A binder at this site had to cover a largely helical surface where greasy side chains lay among charged ones. Burying the former can favor association, but burying the latter is costly unless polar partners replace the water they lose. The target was a carrier domain-containing protein from Eubacteriales, and the binder was an antibody Fv.

Target sequence: MELKDLIKVIERFIPDYRNSVTDETLLTDLGLSSLDMMILICEIEKIYKIDIDLTMLKNIKTVKDFYAAVIQ

Starting heavy-chain and light-chain sequences: VH: QVQLQQPGAELVKPGASVKLSCKASGYTFTDYEVNWVKQRPGQGLEWIGNVYPAYNEINYNEKFKNKATLTVDTSSSTAYMQLSSLTSDDSAFYYCVREKTLRFDYWGQGTLVTVSA VL: EIVMTQAAPSVPVTPGESVSISCRSSKSLLYRKVIILLNWFLQRPGQSPQLLIYRASDRYSGVPDRFSGSGSETAFTLRTSRVEAEDVGVYYCMQGTLPDDTFGSGTKLELK

Predicted structure:
């Protein structure tokens, strides 16, 4: 899974987001509830057949940080 | 309006193959997964597999791994399932179903495949 | 593989009656302590299935509020109050965990 693939999943998950999602986009700007984040994580795991370590998601701020945590 | 258009019926001979189509309209095809589900007449539902059109990622139920082949053509917003080496056990309705956010929210009308000598 | 069990193959009902349909899973459907990955479908005679309930308790758009879902990690209930003739059909539960989706065997709701 590449960063561009993660960005595609995020963009489809939030179709009403008015800006392009980039690696520098703040996760807080996406407007996701805690439940929405868990649904997004579940979708990523099912699509790419991976197991995301949620402890790596602590203190992340950007999409780039999220990607780095996902690929661990 | 959302539509998943499937042919109503296919009559095929044992040992042959058939390719079932599922043409999507009324939504962005690459935003949704496509699932395929088998139902023998008067019987329950079996999940066959899915495809993620945006990623061309495909998953199969192990039971169907040597029976079904899933493909998509994003230019025509169409999903396909090919069933090979047909036997009478393959006679069933086959549904395509779209999925997003873990919900099977729209089902096609199904194609009745009849395998007859 | 997760086995989904619907112990009752049919449930006879009188119109206006409240009914519950049960579903059990062989493993927990609780994803990461947050999301229950269980869906309910109704297949009316001669029709394809339609989604009623997702995530164990969330009603799909357009589904009447007399339908409700509840459950925990392995035991789930679909309830419908004041059954109407249009509620007749086969109810299926489905789990959506990895690696495969699986359906219960179905419970037929039929008029007495």
């Amino acid at each position: 899974m590449e960063l561009k693939d993660l960005i595609k999943v995020i963009e489809r998950f939030i179709p009403d987001y008015r800006n392009s999602v980039t690696d520098e986009t703040l996760l807080t700007d996406l407007g996701l509830s805690s439940l929405d984040m868990m649904i997004l994580i579940c979708e990523i795991e099912k699509i790419y057949k991976i197991d995301i370590d949620l402890t790596m998601l602590k203190n992340i701020k950007t999409v780039k940080d999220f990607y780095a945590a996902v690929i661990q | 309006q959302v539509q998943l258009q499937q042919p109503g019926a296919e009559l095929v001979k044992p040992g042959a193959s058939v390719k079932l189509s599922c043409k999507a309209s009324g939504y962005t095809f690459t935003d949704y997964e496509v699932n395929w589900v088998k139902q023998r007449p008067g019987q329950g539902l079996e999940w066959i597999g899915n495809v993620y059109p945006a990623y061309n990622e495909i998953n199969y139920n192990e039971k169907f791994k040597n029976k079904a082949t899933l493909t998509v053509d994003t230019s025509s917003s169409t999903a396909y399932m090919q069933l090979s080496s047909l036997t009478s056990d393959d006679s069933a309705f086959y549904y395509c179903v779209r999925e997003k956010t873990l919900r099977f929210d729209y089902w096609g009308q199904g194609t009745l495949v009849t395998v007859s000598a | 593989e997760i086995v989904m069990t619907q112990a009752a193959p049919s449930v006879p009902v009188t119109p206006g009656e409240s009914v519950s349909i049960s579903c059990r899973s062989s493993k927990s459907l609780l994803y990461r302590k947050v999301i229950i990955l269980l869906n309910w479908f109704l297949q009316r005679p001669g029709q394809s299935p339609q989604l009623l309930i997702y995530r164990a308790s969330d009603r799909y758009s357009g589904v009447p509020d007399r339908f409700s879902g509840s459950g925990s990690e392995t035991a789930f209930t679909l309830r419908t109050s004041r059954v109407e003739a249009e509620d007749v059909g086969v109810y299926y539960c489905m789990q959506g965990t990895l690696p495969d989706d699986t359906f219960g065997s179905g419970t037929k709701l039929e008029l007495k």

Residues were numbered sequentially along each chain, not by an antibody convention. All structures and outcomes came from computation and may not reflect real binding. Each design was built on the baseline, the best design up to that point, and compared with it.

The first design carried light-chain G96Q, in CDR-L3, where the glycine backbone hydrogen-bonded to target K46. For binding to the target, G96Q was predicted to be beneficial, and it entered the baseline. Glutamine kept the same bond, while heavy-chain L102 gained contact with target K46 and light-chain R55 with target I39. Replacing a flexible glycine may have steadied the loop.

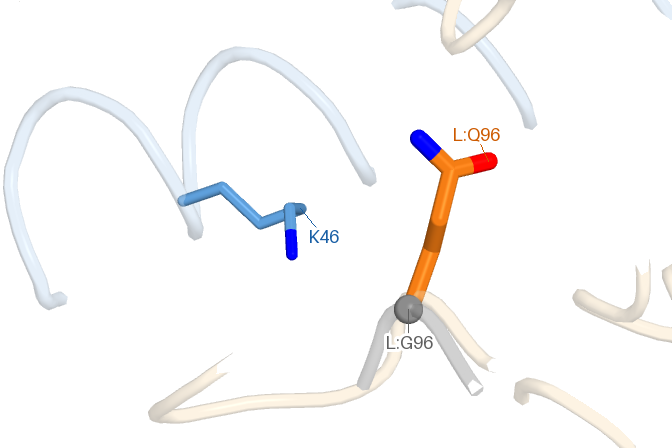
Light-chain G96Q beside target K46, with the old side chain in gray, the new one in orange and target residues in blue. In every panel, a dashed line is a polar contact in that particular model; the text counts only contacts that most of the models share.

Heavy-chain D31Q+Y52R changed a CDR-H1 aspartate whose backbone bonded to target R12 and a CDR-H2 tyrosine that lay against target I47. The mutant was expected to bind less avidly than the baseline. Both contacts survived, though light-chain R55 left target I39. An arginine near target R12 may have been repelled, but the substitutions were not tested separately.

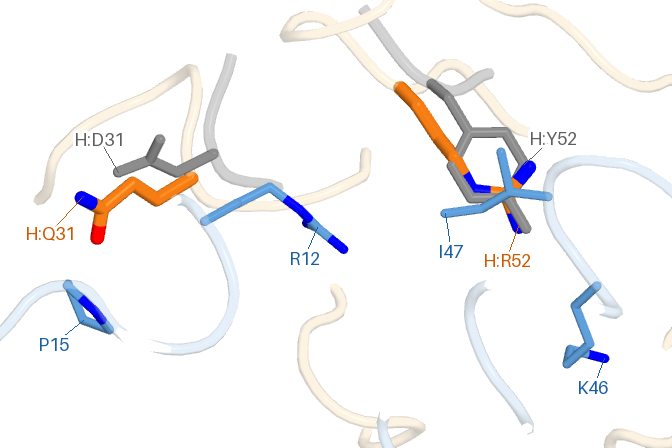
Heavy-chain D31Q+Y52R with target R12, P15, K46 and I47.

Heavy-chain Y52D, on its own, replaced that same ring beside target I47. Its predicted consequence for complex formation was a large loss. Aspartate formed a salt bridge with target R12, but heavy-chain D31 and E33 lost their bonds to that arginine, and heavy-chain Y55 left target I47. In these surroundings, exchanging one salt bridge for another apparently did not repay the lost packing.

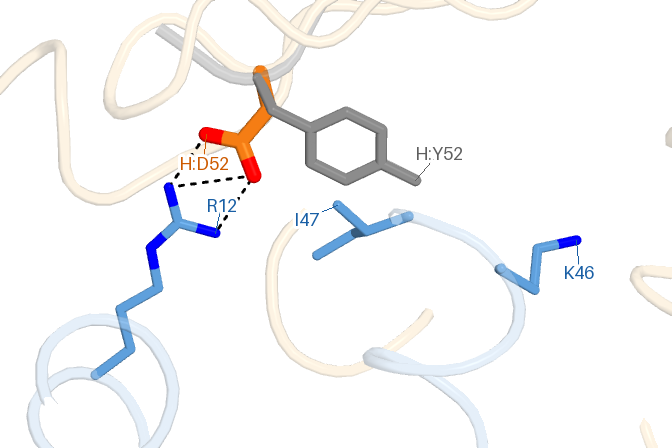
Heavy-chain Y52D with target R12, K46 and I47.

Next came heavy-chain K100W + light-chain Y31M. The CDR-H3 lysine had rested against target R12, while the CDR-L1 tyrosine touched target M38 and C42 and hydrogen-bonded to E45 and the C42 backbone. The computed verdict was greatly reduced binding. Tryptophan still met target R12, but methionine kept only its C42 contact, and heavy-chain L102 lost target C42 and K46. The missing tyrosine hydrogen bonds were a plausible cause, although tryptophan could have contributed.

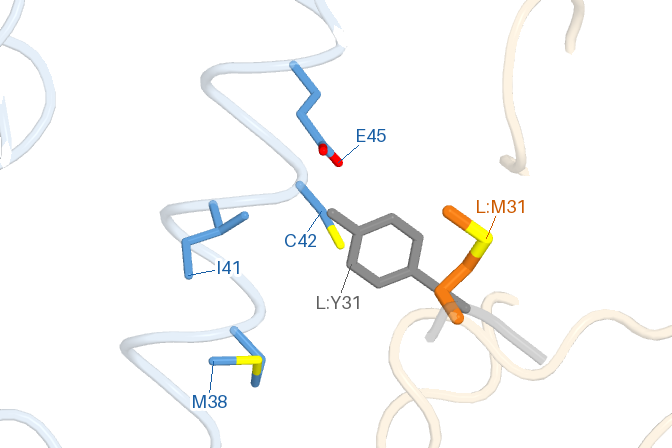
Light-chain Y31M with target M38, I41, C42 and E45.

Light-chain Y31D changed only that tyrosine, the partner of target M38, C42 and E45. For binding, it was predicted to be very harmful. Aspartate found no lasting contact, and the antibody shifted on the target. A short carboxylate probably could neither cover the nonpolar surface nor sit comfortably near target E45.

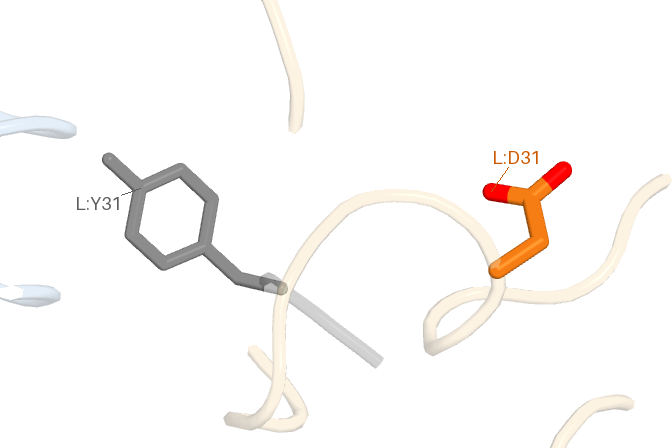
Light-chain Y31D, with the old binder laid onto the new pose and no target residue close enough to draw.

Heavy-chain Y55F+K100L altered the CDR-H2 tyrosine covering target K8, V9 and I47 and the lysine beside target R12. The mutant was expected to bind about as the baseline did, and was not kept. Phenylalanine retained those contacts and added target D5, while leucine still met R12. Neither the hydroxyl nor the positive charge seemed essential.

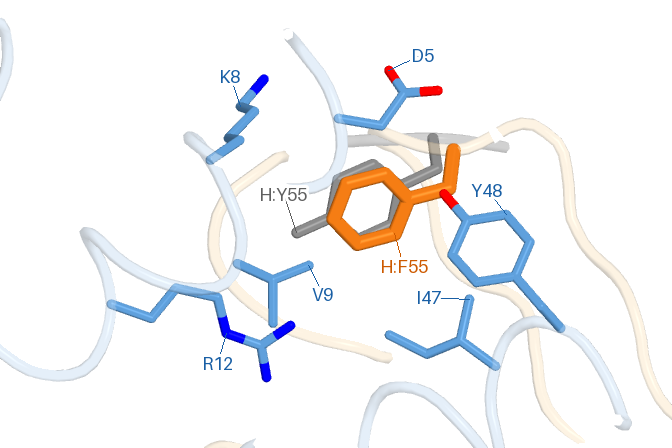
Heavy-chain Y55F with target D5, K8, V9, R12, I47 and Y48.

In heavy-chain E33A + light-chain Q96S, the glutamate had bridged to target R12 while lying close to the like-charged target E43, and the glutamine backbone had bonded to target K46. The modelled consequence for complex formation was no real difference. Alanine made no stable contact, so an attraction and a repulsion may have disappeared together. Serine kept the backbone bond, suggesting that this position did not specifically need glutamine.

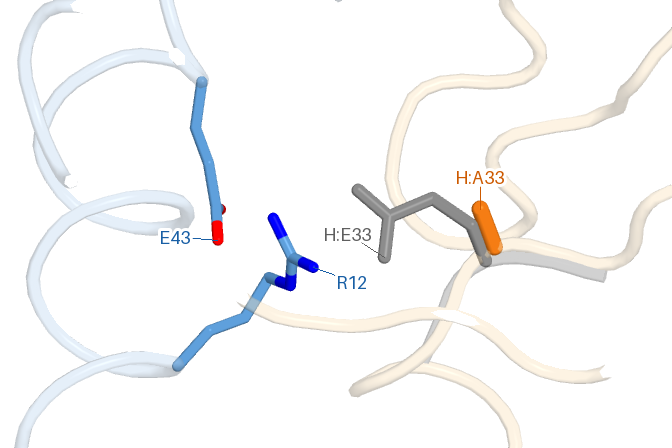
Heavy-chain E33A with target R12 and E43.

Heavy-chain N59P + light-chain R55A replaced an asparagine hydrogen-bonded to target K49 and a CDR-L2 arginine touching target I39. The predicted verdict was sharply reduced binding. Proline only grazed target K46, I47 and K49, and alanine lost contact. Proline cannot donate a hydrogen bond and may have distorted CDR-H2, but the blame could not be divided.

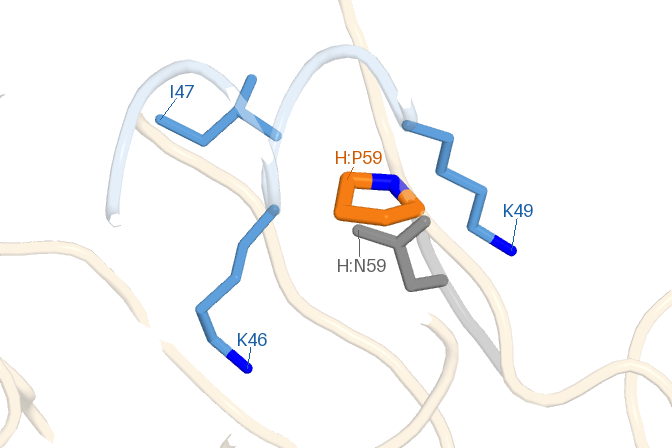
Heavy-chain N59P with target K46, I47 and K49.

Heavy-chain Y52D+L102G removed the ring beside target I47 and a CDR-H3 leucine nestled against target I39, C42 and K46. For binding, the pair was predicted to be severely harmful. The complex could not be modelled reliably, so no new contacts could be read. Glycine plausibly left a hole, but Y52D alone had already caused a large predicted loss.

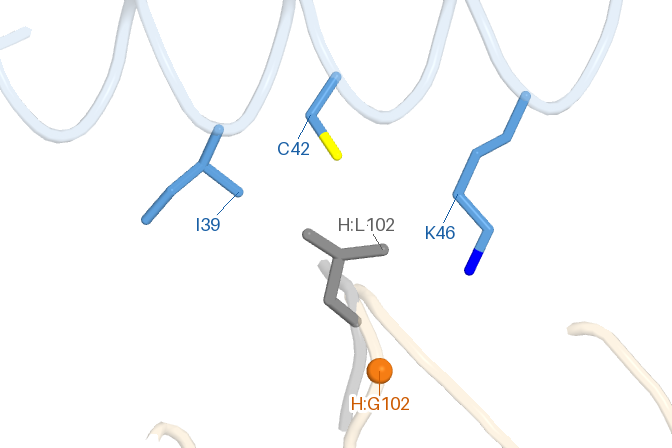
Heavy-chain L102G with target I39, C42 and K46.

Light-chain L37A shortened a CDR-L1 leucine that only brushed target C42. The mutant was expected to bind far less avidly than the baseline. Alanine had no persistent target contact, and light-chain I35 lost target L35. Such small changes did not explain the size of the effect; perhaps the leucine had supported its loop.

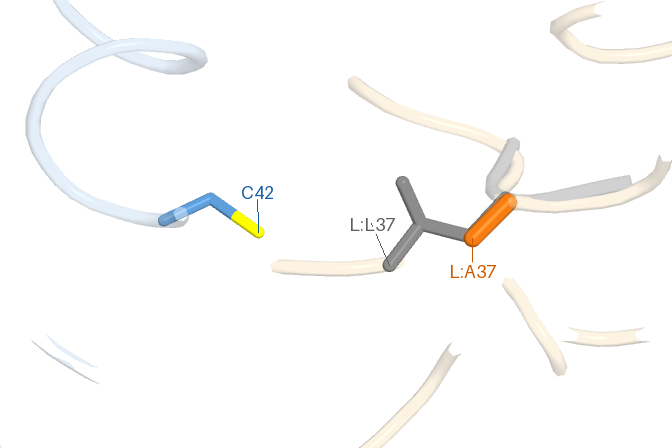
Light-chain L37A beside target C42.

Heavy-chain D31L+E57M changed the aspartate whose backbone bonded to target R12 and a glutamate at the fringe of target I47 and Y48. The computed consequence for complex formation was essentially none. Leucine kept the backbone bond and leaned on target R12, and methionine settled against I47 and Y48. Extra nonpolar contact at these edges seemed to buy little.

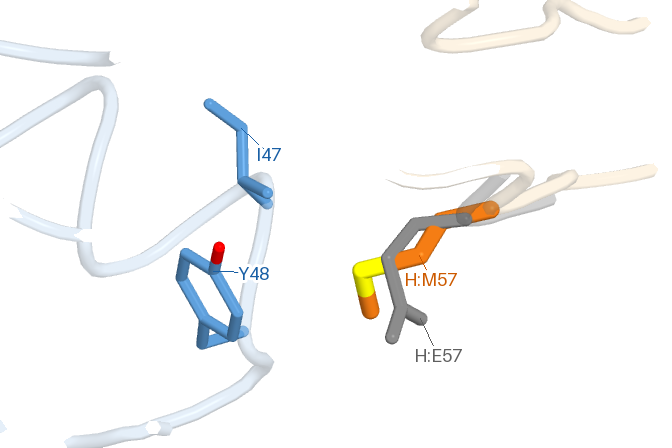
Heavy-chain E57M with target I47 and Y48.

Heavy-chain D31P + light-chain Y31D altered the backbone partner of target R12 and the tyrosine engaging target M38, C42 and E45. The predicted verdict was reduced binding. The antibody shifted, bringing proline against target L54 and T55 and leaving the new aspartate without a steady partner. Losing the tyrosine again seemed a sufficient cause, though the contacts did not explain why the drop was milder than with Y31D alone.

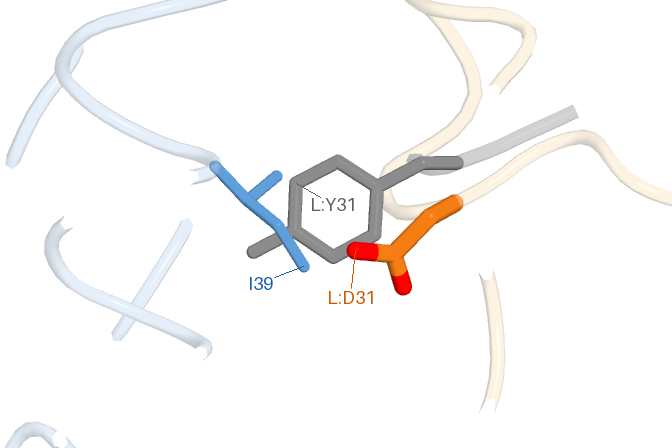
Light-chain Y31D near target I39, with the old binder laid onto the new pose.

Heavy-chain Y52V + light-chain R32W replaced the ring beside target I47 and a CDR-L1 arginine. That arginine had formed salt bridges with target E45 and D51, bonded to the I52 backbone, and touched M38 and L54. For binding, the pair was predicted to be very harmful. No trustworthy arrangement of the complex emerged. Tryptophan could not have supplied the salt bridges, but valine might have shared the blame.

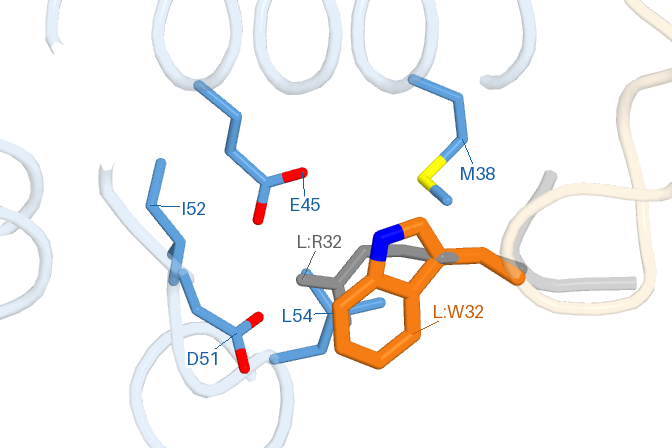
Light-chain R32W, laid onto the earlier design's pose, with target M38, E45, D51, I52 and L54.

Heavy-chain Y55V + light-chain I35F changed the tyrosine over target K8, V9 and I47 and a CDR-L1 isoleucine against target L35, M38 and I39. The mutant was expected to bind far more avidly than the baseline, and replaced it. Valine touched target D5 and K8, while phenylalanine kept the isoleucine's contacts and added C42. Fuller coverage of the greasy patch, less bulk in CDR-H2, or both could have been responsible.

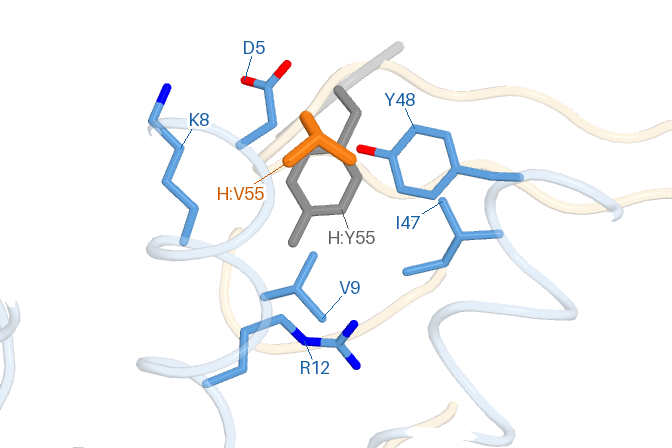
Heavy-chain Y55V with target D5, K8, V9, R12, I47 and Y48.

Heavy-chain Y52D+A54L replaced the tyrosine, now touching target R12 and I47, and an alanine that scarcely reached target K8. The predicted consequence for complex formation was a gain, and both substitutions joined the baseline. Aspartate bridged to target R12, leucine lay along K8 and R12, and the heavy-chain T30 backbone bonded to R12 as heavy-chain D31 and E33 let go. Y52D had fared badly before, so context apparently mattered. Leucine may have made up the lost packing, although the baseline had also changed in between.

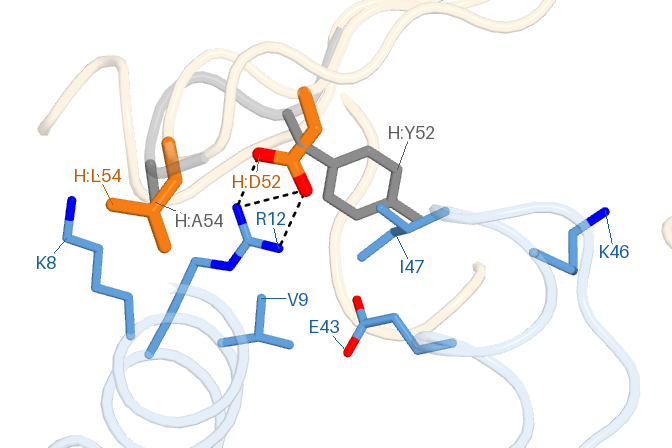
Heavy-chain Y52D+A54L with target K8, V9, R12, E43, K46 and I47.

Light-chain V34M lengthened a CDR-L1 valine touching target M38. The computed verdict was essentially unchanged binding, so valine stayed. Methionine also reached target S34 and L35, but light-chain R32 lost target M38 and light-chain R55 lost target I39. The gains and losses may have cancelled.

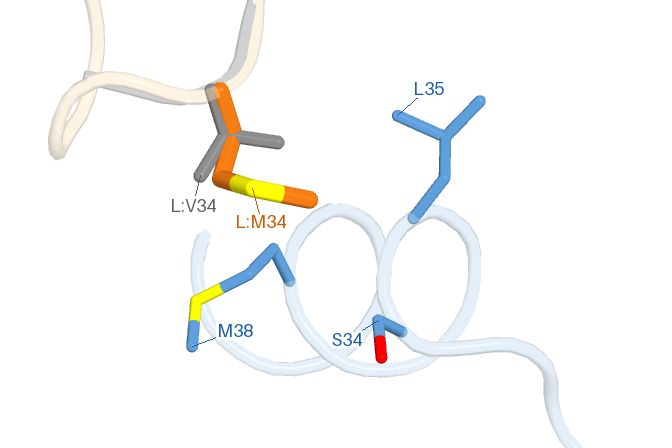
Light-chain V34M with target S34, L35 and M38.

Heavy-chain D52S + light-chain F35V changed the aspartate paired with target R12 and the ring spanning target L35, M38, I39 and C42. For binding, the pair was predicted to be largely inconsequential, and it was not kept. Serine hardly met the target and valine retained only target L35, but heavy-chain E33 regained its bridge to target R12, perhaps compensating. This cautioned against crediting the earlier gains to the aspartate or phenylalanine alone.

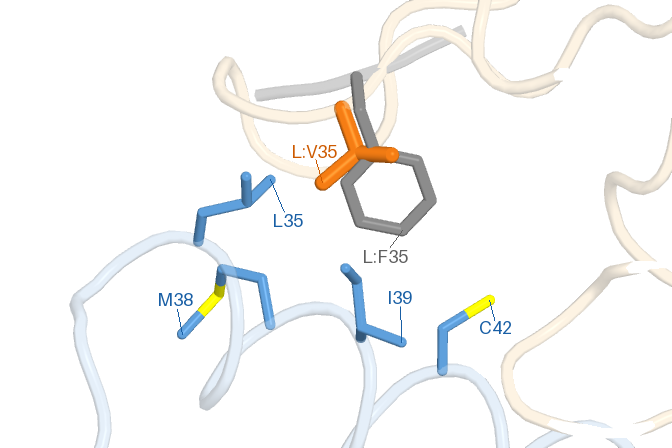
Light-chain F35V with target L35, M38, I39 and C42.

Heavy-chain D31K+D52Y replaced one aspartate at the edge of target R12 and another bridged to it. The mutant was expected to bind far less avidly than the baseline. The antibody took a different pose, with lysine against target D53 and tyrosine grazing target L54. Tyrosine had been accommodated here earlier, so the added positive charge near target R12, or crowding with heavy-chain L54, may have been at fault.

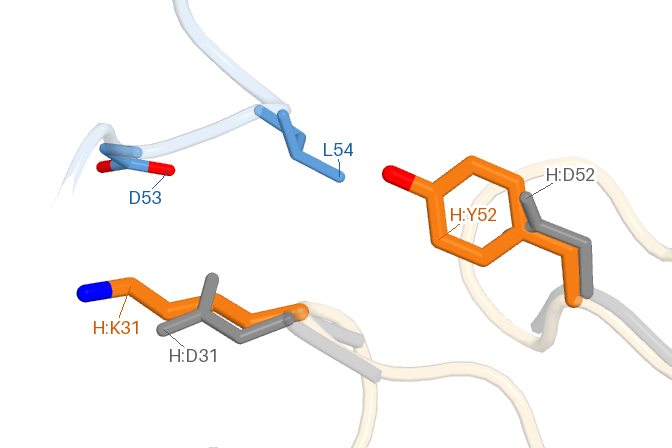
Heavy-chain D31K+D52Y with target D53 and L54, the old binder laid onto the new pose.

The best design overall carried heavy-chain Y52D+A54L+Y55V and light-chain I35F+G96Q. Its interface was modelled with confidence, and it was predicted to bind far better than the starting antibody.

Final sequences: VH: QVQLQQPGAELVKPGASVKLSCKASGYTFTDYEVNWVKQRPGQGLEWIGNVDPLVNEINYNEKFKNKATLTVDTSSSTAYMQLSSLTSDDSAFYYCVREKTLRFDYWGQGTLVTVSA VL: EIVMTQAAPSVPVTPGESVSISCRSSKSLLYRKVFILLNWFLQRPGQSPQLLIYRASDRYSGVPDRFSGSGSETAFTLRTSRVEAEDVGVYYCMQQTLPDDTFGSGTKLELK

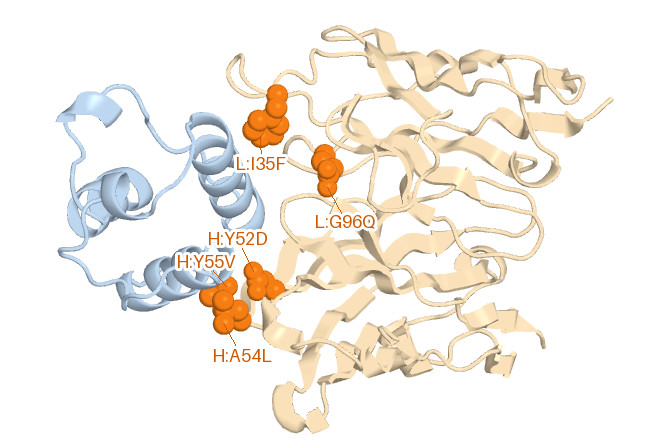
The whole final complex, with the target in pale blue, the binder in pale orange and side chains that differ from the start as orange spheres.

The predictions favored a light-chain CDR-L1 that combined nonpolar cover with precise polar bonds: tyrosine at 31 for target C42 and E45, arginine at 32 for target E45 and D51, and leucine at 37. Light-chain 34 and 35 accepted several hydrophobic side chains facing target L35, M38 and I39. Heavy-chain L102 against target C42 and K46, and heavy-chain N59 near target K49, also looked worth keeping, although they, like light-chain R32, were changed only in pairs. Near target K46, light-chain 96 did better as glutamine than as glycine, and serine appeared acceptable.

Around target K8 and R12, the predictions favored a combination of heavy-chain residues: a small polar or acidic side chain at 52, leucine at 54 and valine at 55, with a carboxylate at 52 or 33 to meet the arginine. They disfavored designs that placed positive charge near target R12, removed the light-chain Y31 ring, trimmed light-chain L37, or exchanged packing for a salt bridge without adjusting the neighboring residues.